Substitutions in a nanobody against a bacterial Hsp90 activator homologue

The starting design is a nanobody that meets its target, a bacterial Activator of Hsp90 ATPase homologue 1/2-like C-terminal domain-containing protein, almost entirely through CDR3. All structures and binding outcomes here are computed predictions, not measurements. Numbering is sequential along each chain.

Target: MDISKTYDLPFAASVVFAAWVSPRSVISPATRIEVDPRPGGKMRVFVDHPGGTDSTNGNFLEFVTNERLRYTWEWNNDGEETEITVDFGKTDIGTRIILTHIGFQKDTSRDMHDAGWDSYVAGLTELLQSSED

Starting nanobody: QVQLQESGGGLVQPGGSLRLSCAASGSIFRLSTTGWYRQTPGNQRELVATITSDGSTNYADSLKGRFTISRENAENTVYLQMNSLKPEDTAIYYCKYEVPFPTPRPYEYWGQGTQVTVSS

Computed backbone of the complex, before any changes:
């Protein structure tokens, strides 16, 4: 029922963390991000698509700048409130992300979120690489 | 956000060939699974072919050997080469991109469709 992922990114932890909580880090298919980057702040992702608009509802439960995030994650108020934890560890070449995601009620939802994290991190990496060029 | 532009359809004689292309504009992820579907009036869209981000392909059984799907990641473009065309291949052909995200379901994006007509 849990997701556990590790990613190694060649960027400083401060850079990766800032991008993770920035409203400017709009990674497809997301179309808009609203974030209040502080303990208790809201974290909302919006996806505008032909069938309408989907969005998350969530709040930061832990916010340790450059080190750790923990926040809730629920799409469309559908009753499946999940919890994401992201640790940002320094490495010799950049950052190691350890991501866990818990509280899924359905295996199909868990599996889709699992694949989705790979896509999100790939998009974030691409965004950060473009900023360096 | 994701916009798809299909091209390459038209009228062709039996036994002829067409090459369809579908270019994605805007931001897309290289992890997308893409494919081609076709539809005749009164029927649901049917699978023609899919290609994963790492290049693995799948074809509808009836079309094996005549159609080839390929992708050019540098151009964000997927192709369908259609050979030995038959009148029963007449349909509107749609491309689709599936874009995963941390959501309960994937997001699907469809092109507007391109008409392929095979007639004697």
């Amino acid at each position: 029922m849990d997701i556990s992922k590790t990613y190694d990114l060649p960027f400083a932890a401060s850079v990766v963390f800032a991008a993770w909580v920035s409203p400017r880090s709009v990674i497809s298919p997301a179309t808009r991000i609203e974030v209040d980057p502080r303990p208790g702040g809201k974290m909302r992702v919006f996806v505008d698509h032909p069938g309408g608009t989907d969005s998350t509802n969530g709040n930061f439960l832990e916010f340790v700048t450059n080190e750790r995030l923990r926040y809730t994650w629920e799409w469309n108020n559908d009753g499946e409130e999940t919890e994401i934890t992201v640790d940002f560890g320094k490495t010799d070449i950049g950052t190691r992300i350890i991501l866990t995601h818990i509280g899924f009620q359905k295996d199909t939802s868990r599996d889709m979120h699992d694949a989705g994290w790979d896509s999100y991190v790939a998009g974030l990496t691409e965004l950060l690489q473009s900023s360096e060029d | 956000q994701v916009q798809l532009q299909e091209s390459g359809g038209g009228l062709v004689q039996p036994g002829g060939s067409l090459r369809l292309s579908c270019a994605a504009s805007g931001s897309i992820f290289r992890l997308s699974t893409t494919g081609w579907y076709r539809q005749t009036p009164g029927n649901q869209r049917e699978l023609v072919a899919t290609i994963t981000s790492d290049g693995s392909t799948n074809y509808a059984d009836s079309l094996k050997g005549r159609f080839t799907i390929s992708r050019e990641n540098a151009e964000n473009t997927v192709y369908l080469q259609m050979n030995s065309l038959k009148p029963e291949d007449t349909a509107i052909y749609y491309c689709k991109y599936e874009v995963p995200f941390p959501t309960p379901r994937p997001y699907e994006y469809w092109g507007q469709g391109t008409q392929v007509t095979v007639s004697s």

The binder's Phe101 lies between the target's Ile27–Ala30 loop and its Val45, Trp75 and Tyr120. The backbone of binder residues 102 and 103 hydrogen-bonds to a site formed by the target's Trp73, Trp75 and His113. The binder's Arg105 and Tyr107 both reach target Asp54, while Leu31 in CDR1 rests against target Asp118. Each mutant is built on the best design so far, called the baseline, and compared with it.

With Ile28Glu and Pro100Leu, the predicted interaction is essentially undisturbed. Glu28 picks up contact with the target's Ser28, while Leu100 keeps target Ala115 but gives up proline's contact and backbone hydrogen bond with Ser119. The changes may offset each other, and neither is kept.

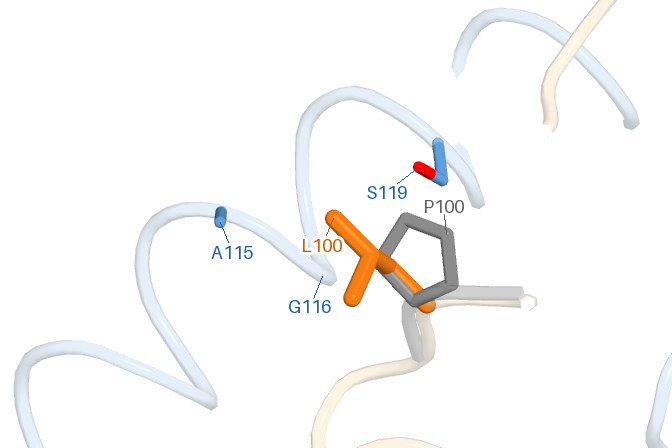
Pro100Leu beside target Ala115, Gly116 and Ser119, with the old side chain gray, the new one orange and target residues blue. Only one of the repeated predictions is pictured each time, with dashes for its possible hydrogen bonds; the text goes by what most predictions agree on, which may be fewer bonds.

Under Pro106Thr, the modelled interface becomes stronger. Threonine only grazes the target's Met112, which proline lay against, but the binder's Ser27 now meets target Ala122 and hydrogen-bonds to Glu126. The local contacts do not explain the gain; removing a rigid proline may let the nanobody settle differently. This mutant becomes the baseline.

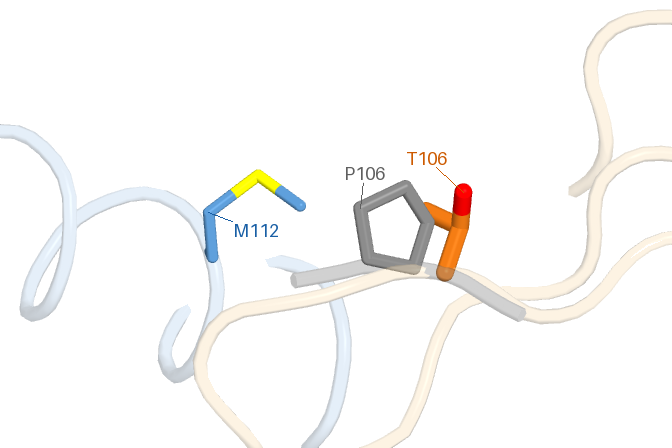
Pro106Thr beside target Met112.

Phe101Gln places the binder far below the baseline in predicted binding. The phenyl ring sat among the target's Pro29, Ala30, Val45 and Tyr120, and with glutamine the complex cannot be placed reliably. A flexible, polar amide is probably a poor substitute for a ring on this largely nonpolar surface. Phe101 stays.

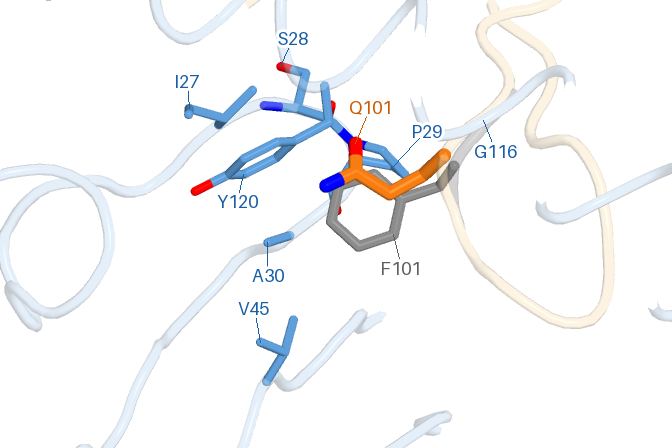
Phe101Gln with target Ile27 to Ala30, Val45, Gly116 and Tyr120.

The computed call for Pro102Phe with Arg105Thr is a large loss. No dependable binding mode emerges. Pro102 fitted against the target's Gly116, Trp117 and Tyr120, where a phenyl ring may be too bulky, and threonine cannot reproduce arginine's salt bridge to target Asp54. Either could be responsible, and both are dropped.

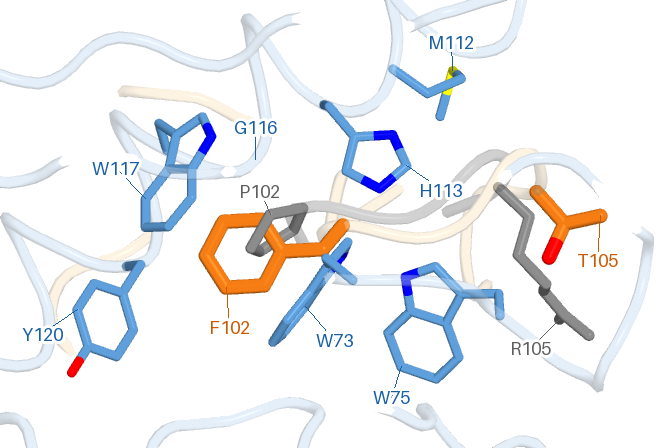
Pro102Phe and Arg105Thr with target Trp73, Trp75, Met112, His113, Gly116, Trp117 and Tyr120.

Carrying Gly26Asn and Leu31Phe, the nanobody is expected to bind better than the baseline. Asn26, like glycine, only brushes the target's Glu126. Phe31 keeps leucine's contacts with target Asp118 and Ser119 and extends to Ala122, which the binder's Ser27 releases. The broader ring plausibly covers this helix better, though its effect is not isolated. Both substitutions are carried forward.

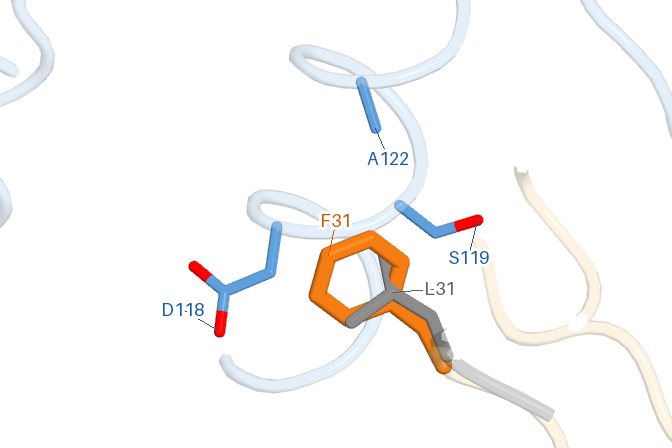
Leu31Phe with target Asp118, Ser119 and Ala122.

Pro100Val and Thr103Asn together undermine the predicted interaction. Val100 touches the target's Gly116 instead of Ala115 and Ser119, losing the backbone hydrogen bond to Ser119. Asn103 stays against target Trp75 but loses threonine's hydrogen bonds to His113. Since the Ser119 bond also disappears in the Pro100Leu mutant without a net cost, the His113 bonds are the likelier cause. The baseline stands.

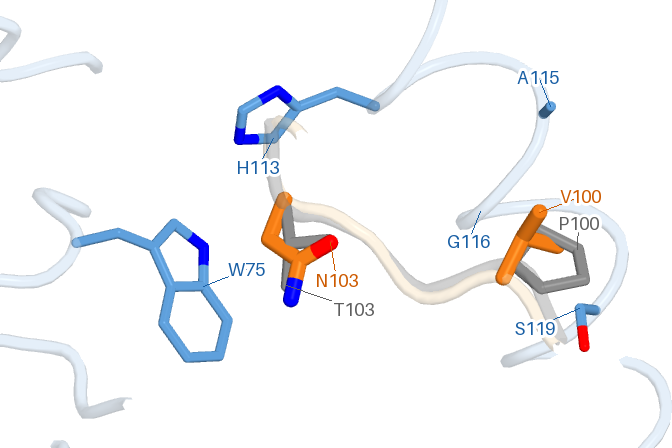
Pro100Val and Thr103Asn with target Trp75, His113, Ala115, Gly116 and Ser119.

Under Thr103Asp and Arg105Ile, the modelled interface becomes much weaker. The mutant finds no convincing position on the target. Aspartate brings a negative charge to where threonine met target Trp75 and His113, and isoleucine removes the positive partner of target Asp54. Both changes are plausible liabilities, and neither is kept.

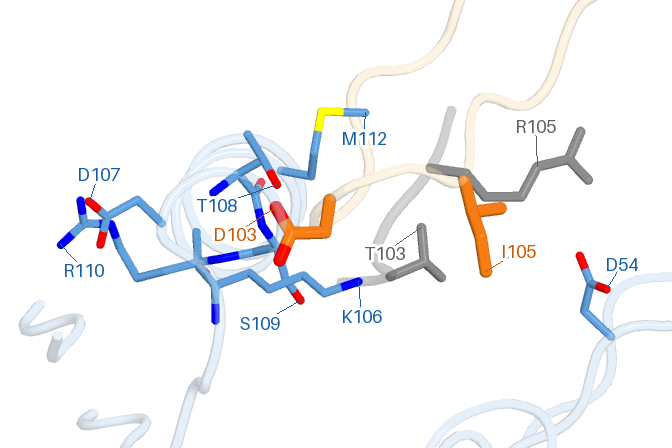
Thr103Asp and Arg105Ile laid onto the earlier design's pose, with target Asp54, Lys106 to Arg110 and Met112.

Pro104Leu with Tyr109Gly comes out about level with the baseline in predicted binding. Leu104 keeps the target's His113 and trades Trp75 for Ser109, while binder Thr103 gains a hydrogen bond to target Trp75. Gly109 loses tyrosine's contact with target Pro29. Neither original side chain seems essential, but the baseline is unchanged.

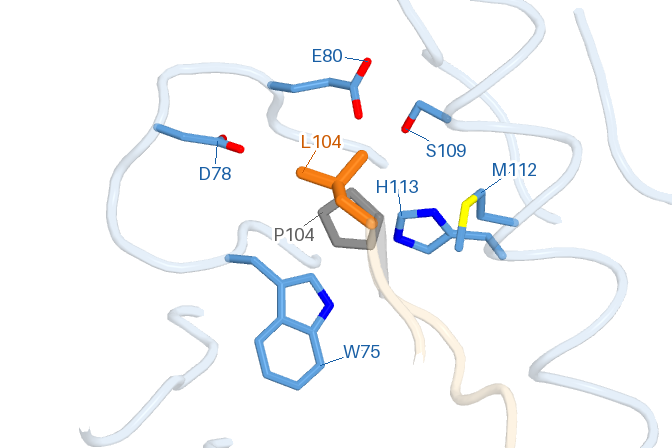
Pro104Leu with target Trp75, Asp78, Glu80, Ser109, Met112 and His113.

The computed call for Asn26Thr with Tyr107Thr is a loss. Position 26 still only skims the target's Glu126. Tyr107 spanned target Pro29, Val47, His49 and Asp54, hydrogen-bonding to the aspartate, whereas the short threonine reaches only Pro29. The binder's Arg105 also loses its salt bridge, suggesting that the tyrosine helps organize this side of the interface. Both substitutions are discarded.

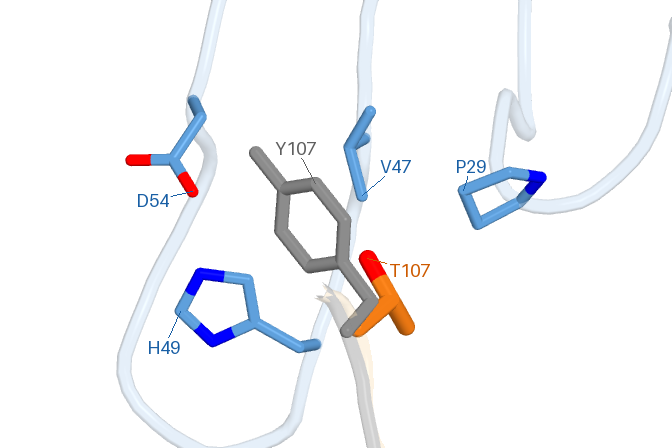
Tyr107Thr with target Pro29, Val47, His49 and Asp54.

Carrying Asn26Gly and Pro104Gly, the nanobody is predicted to bind much like the baseline. Gly104 has only faint contact with the target's Trp75 and His113, where proline sat closely, and binder Pro102 loses its hydrogen bond to His113. Gly26 remains marginal, but the binder's Ser25 and Ser27 gain contacts at target Glu126, perhaps compensating. Asn26 and Pro104 stay. The result also hints that Phe31 drove the earlier paired gain.

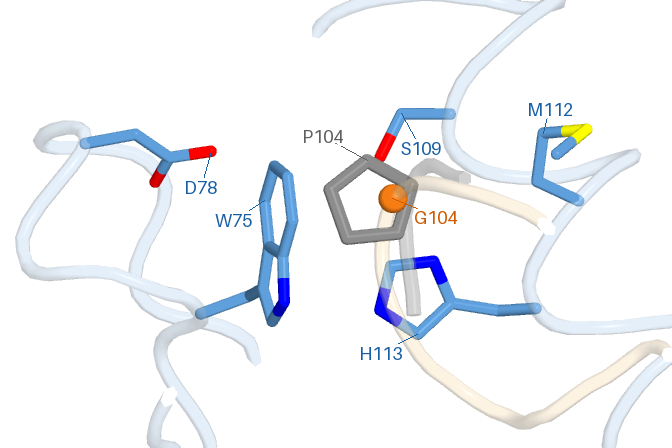
Pro104Gly with target Trp75, Asp78, Ser109, Met112 and His113.

Pro102Ile and Thr103Ser reinforce the predicted interaction. Ile102 retains the backbone hydrogen bonds to the target's Trp73 and Trp75 and stays against Trp117 and Tyr120. It leaves target Gly116 and meets His113 through packing instead of a hydrogen bond. Ser103 preserves threonine's contacts, including the His113 bonds. A branched hydrocarbon may fill this aromatic pocket better than proline, although serine could contribute too. Both enter the baseline.

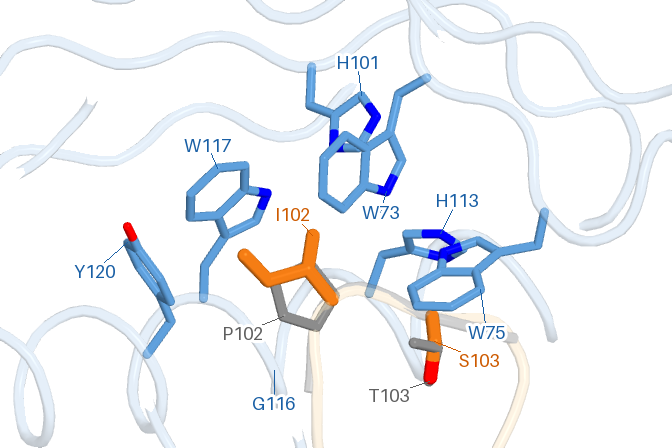
Pro102Ile and Thr103Ser with target Trp73, Trp75, His101, His113, Gly116, Trp117 and Tyr120.

Under Ser103Met and Arg105Asn, the modelled interface becomes far weaker. Met103 still lies against the target's Trp75 but loses the backbone-to-backbone bond with His113. Asn105 gives up the salt bridge to target Asp54 and merely brushes Met112, while binder Tyr107 withdraws from target His49 and Asp54. Arg105 and Tyr107 appear to support each other, though methionine may share the blame. The mutant is set aside.

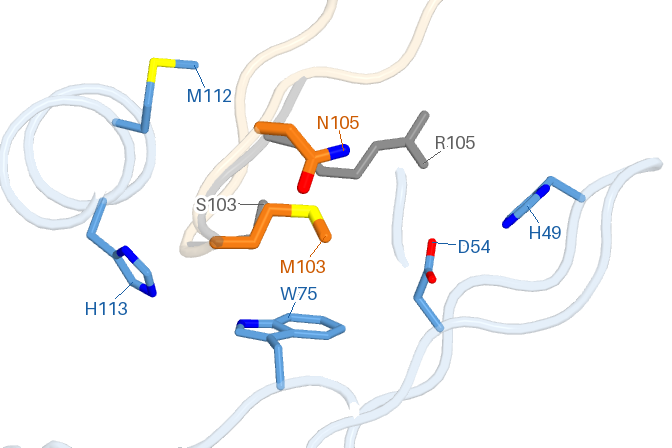
Ser103Met and Arg105Asn with target His49, Asp54, Trp75, Met112 and His113.

Ile28Arg with Tyr107Arg falls below the baseline in predicted binding. Arg28 does much more than isoleucine, hydrogen-bonding to the target's Ser28 and reaching Ser119 and Ala122. Arg107, however, keeps only target Pro29, and binder Phe101 slips off target Ala30 and Val45. Despite its charge, Arg107 does not pair with target Asp54, so this site probably needs tyrosine's shape more than another cation. Neither substitution is retained.

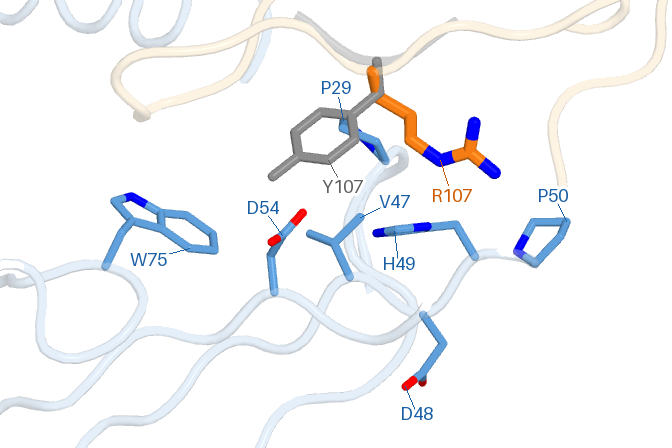
Tyr107Arg with target Pro29, Val47 to Pro50, Asp54 and Trp75.

The computed call for Ser27Gln with Phe101Tyr is a gain. Serine hydrogen-bonded only to the target's Glu126. The longer Gln27 bonds to target Ser119 and the Ser28 backbone, lies against Gly123, and holds Glu126 through its own backbone. Tyr101 keeps most of phenylalanine's contacts, exchanging target Val47 for Tyr120, with no evident hydrogen bond from its hydroxyl. Glutamine's bridge from loop to helix is an attractive explanation, but it is not tested alone. Both join the baseline.

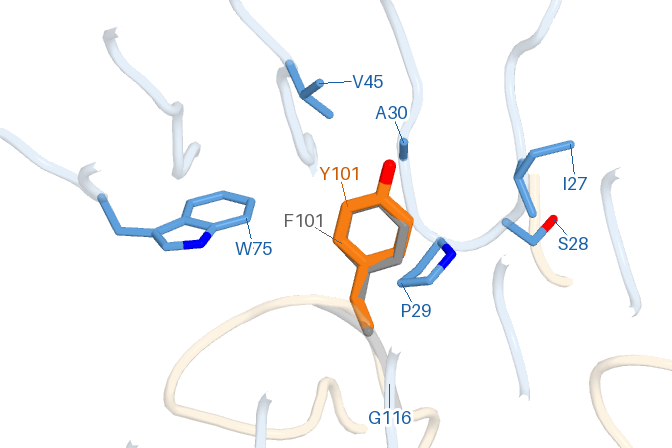
Phe101Tyr with target Ile27 to Ala30, Val45, Trp75 and Gly116.

Carrying Gln27Phe and Ile102Leu, the nanobody is expected to bind worse than the baseline. Phe27 covers the target's Ile27, Ala122, Gly123 and Glu126 but cannot make glutamine's side-chain hydrogen bonds. Leu102 keeps isoleucine's contacts and adds target Gly116 and a bond to His113, yet binder Ser103 loses its backbone-to-backbone bond with that histidine. The extra nonpolar contact apparently fails to repay the lost bonds, and both substitutions are dropped.

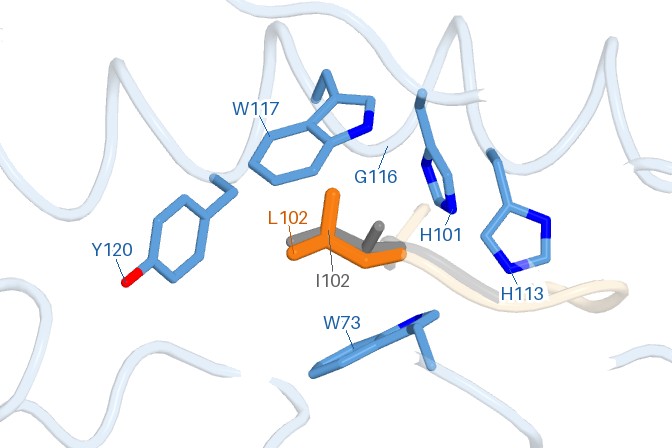
Ile102Leu with target Trp73, His101, His113, Gly116, Trp117 and Tyr120.

Phe31Gly and Tyr101Glu severely undermine the predicted interaction. The mutant has no reliable docking arrangement. Glycine removes the ring covering the target's Asp118, Ser119 and Ala122, and glutamate puts a charge where tyrosine met target Pro29, Ala30, Val45, Trp75 and Tyr120. Given the Phe101Gln result, losing the ring at 101 could suffice. The baseline stands.

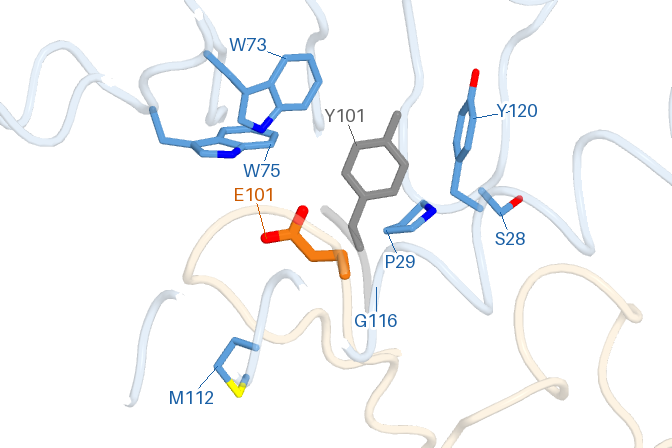
Tyr101Glu laid onto the earlier design's pose, with target Ser28, Pro29, Trp73, Trp75, Met112, Gly116 and Tyr120.

The best design overall carries Gly26Asn, Ser27Gln, Leu31Phe, Phe101Tyr, Pro102Ile, Thr103Ser and Pro106Thr. It is predicted to bind far better than the starting nanobody, with a confidently modelled interface.

Final nanobody: QVQLQESGGGLVQPGGSLRLSCAASNQIFRFSTTGWYRQTPGNQRELVATITSDGSTNYADSLKGRFTISRENAENTVYLQMNSLKPEDTAIYYCKYEVPYISPRTYEYWGQGTQVTVSS

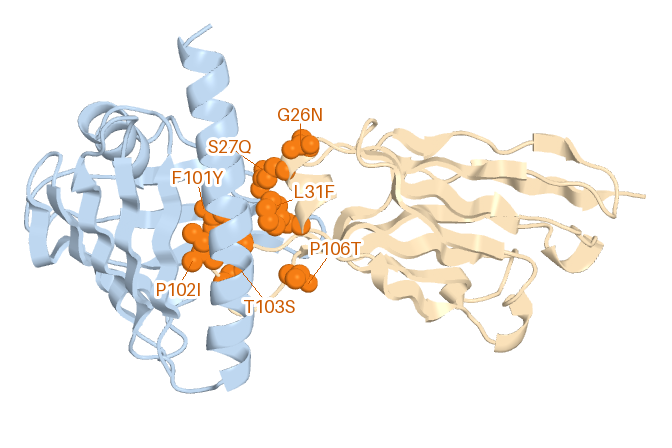
The whole final complex, with the target pale blue, the binder pale orange and side chains that differ from the start as orange spheres.

The predictions favor a CDR3 that sets an aromatic ring, phenylalanine or tyrosine, at 101 against the target's Pro29, Ala30 and Val45. Beside it they favor isoleucine at 102, among target Trp73, Trp117 and Tyr120, and a small hydroxyl-bearing residue at 103, whose backbone bonds to target His113. They also favor keeping Arg105 and Tyr107 together at target Asp54. In CDR1, the preferred design has glutamine at 27 linking target Ser28 and Ser119, and phenylalanine at 31 on the adjoining helix. Threonine is favored over proline at 106, while binder positions 26, 104 and 109 appear tolerant.

The clearest thing to avoid is a nonaromatic, polar side chain at 101. Replacing Arg105 or Tyr107, or putting phenylalanine at 102 or asparagine, aspartate or methionine at 103, also accompanies weaker predicted binding, although these changes are seen only in pairs. New CDR1 contacts seem unlikely to make up for disturbing that CDR3 core.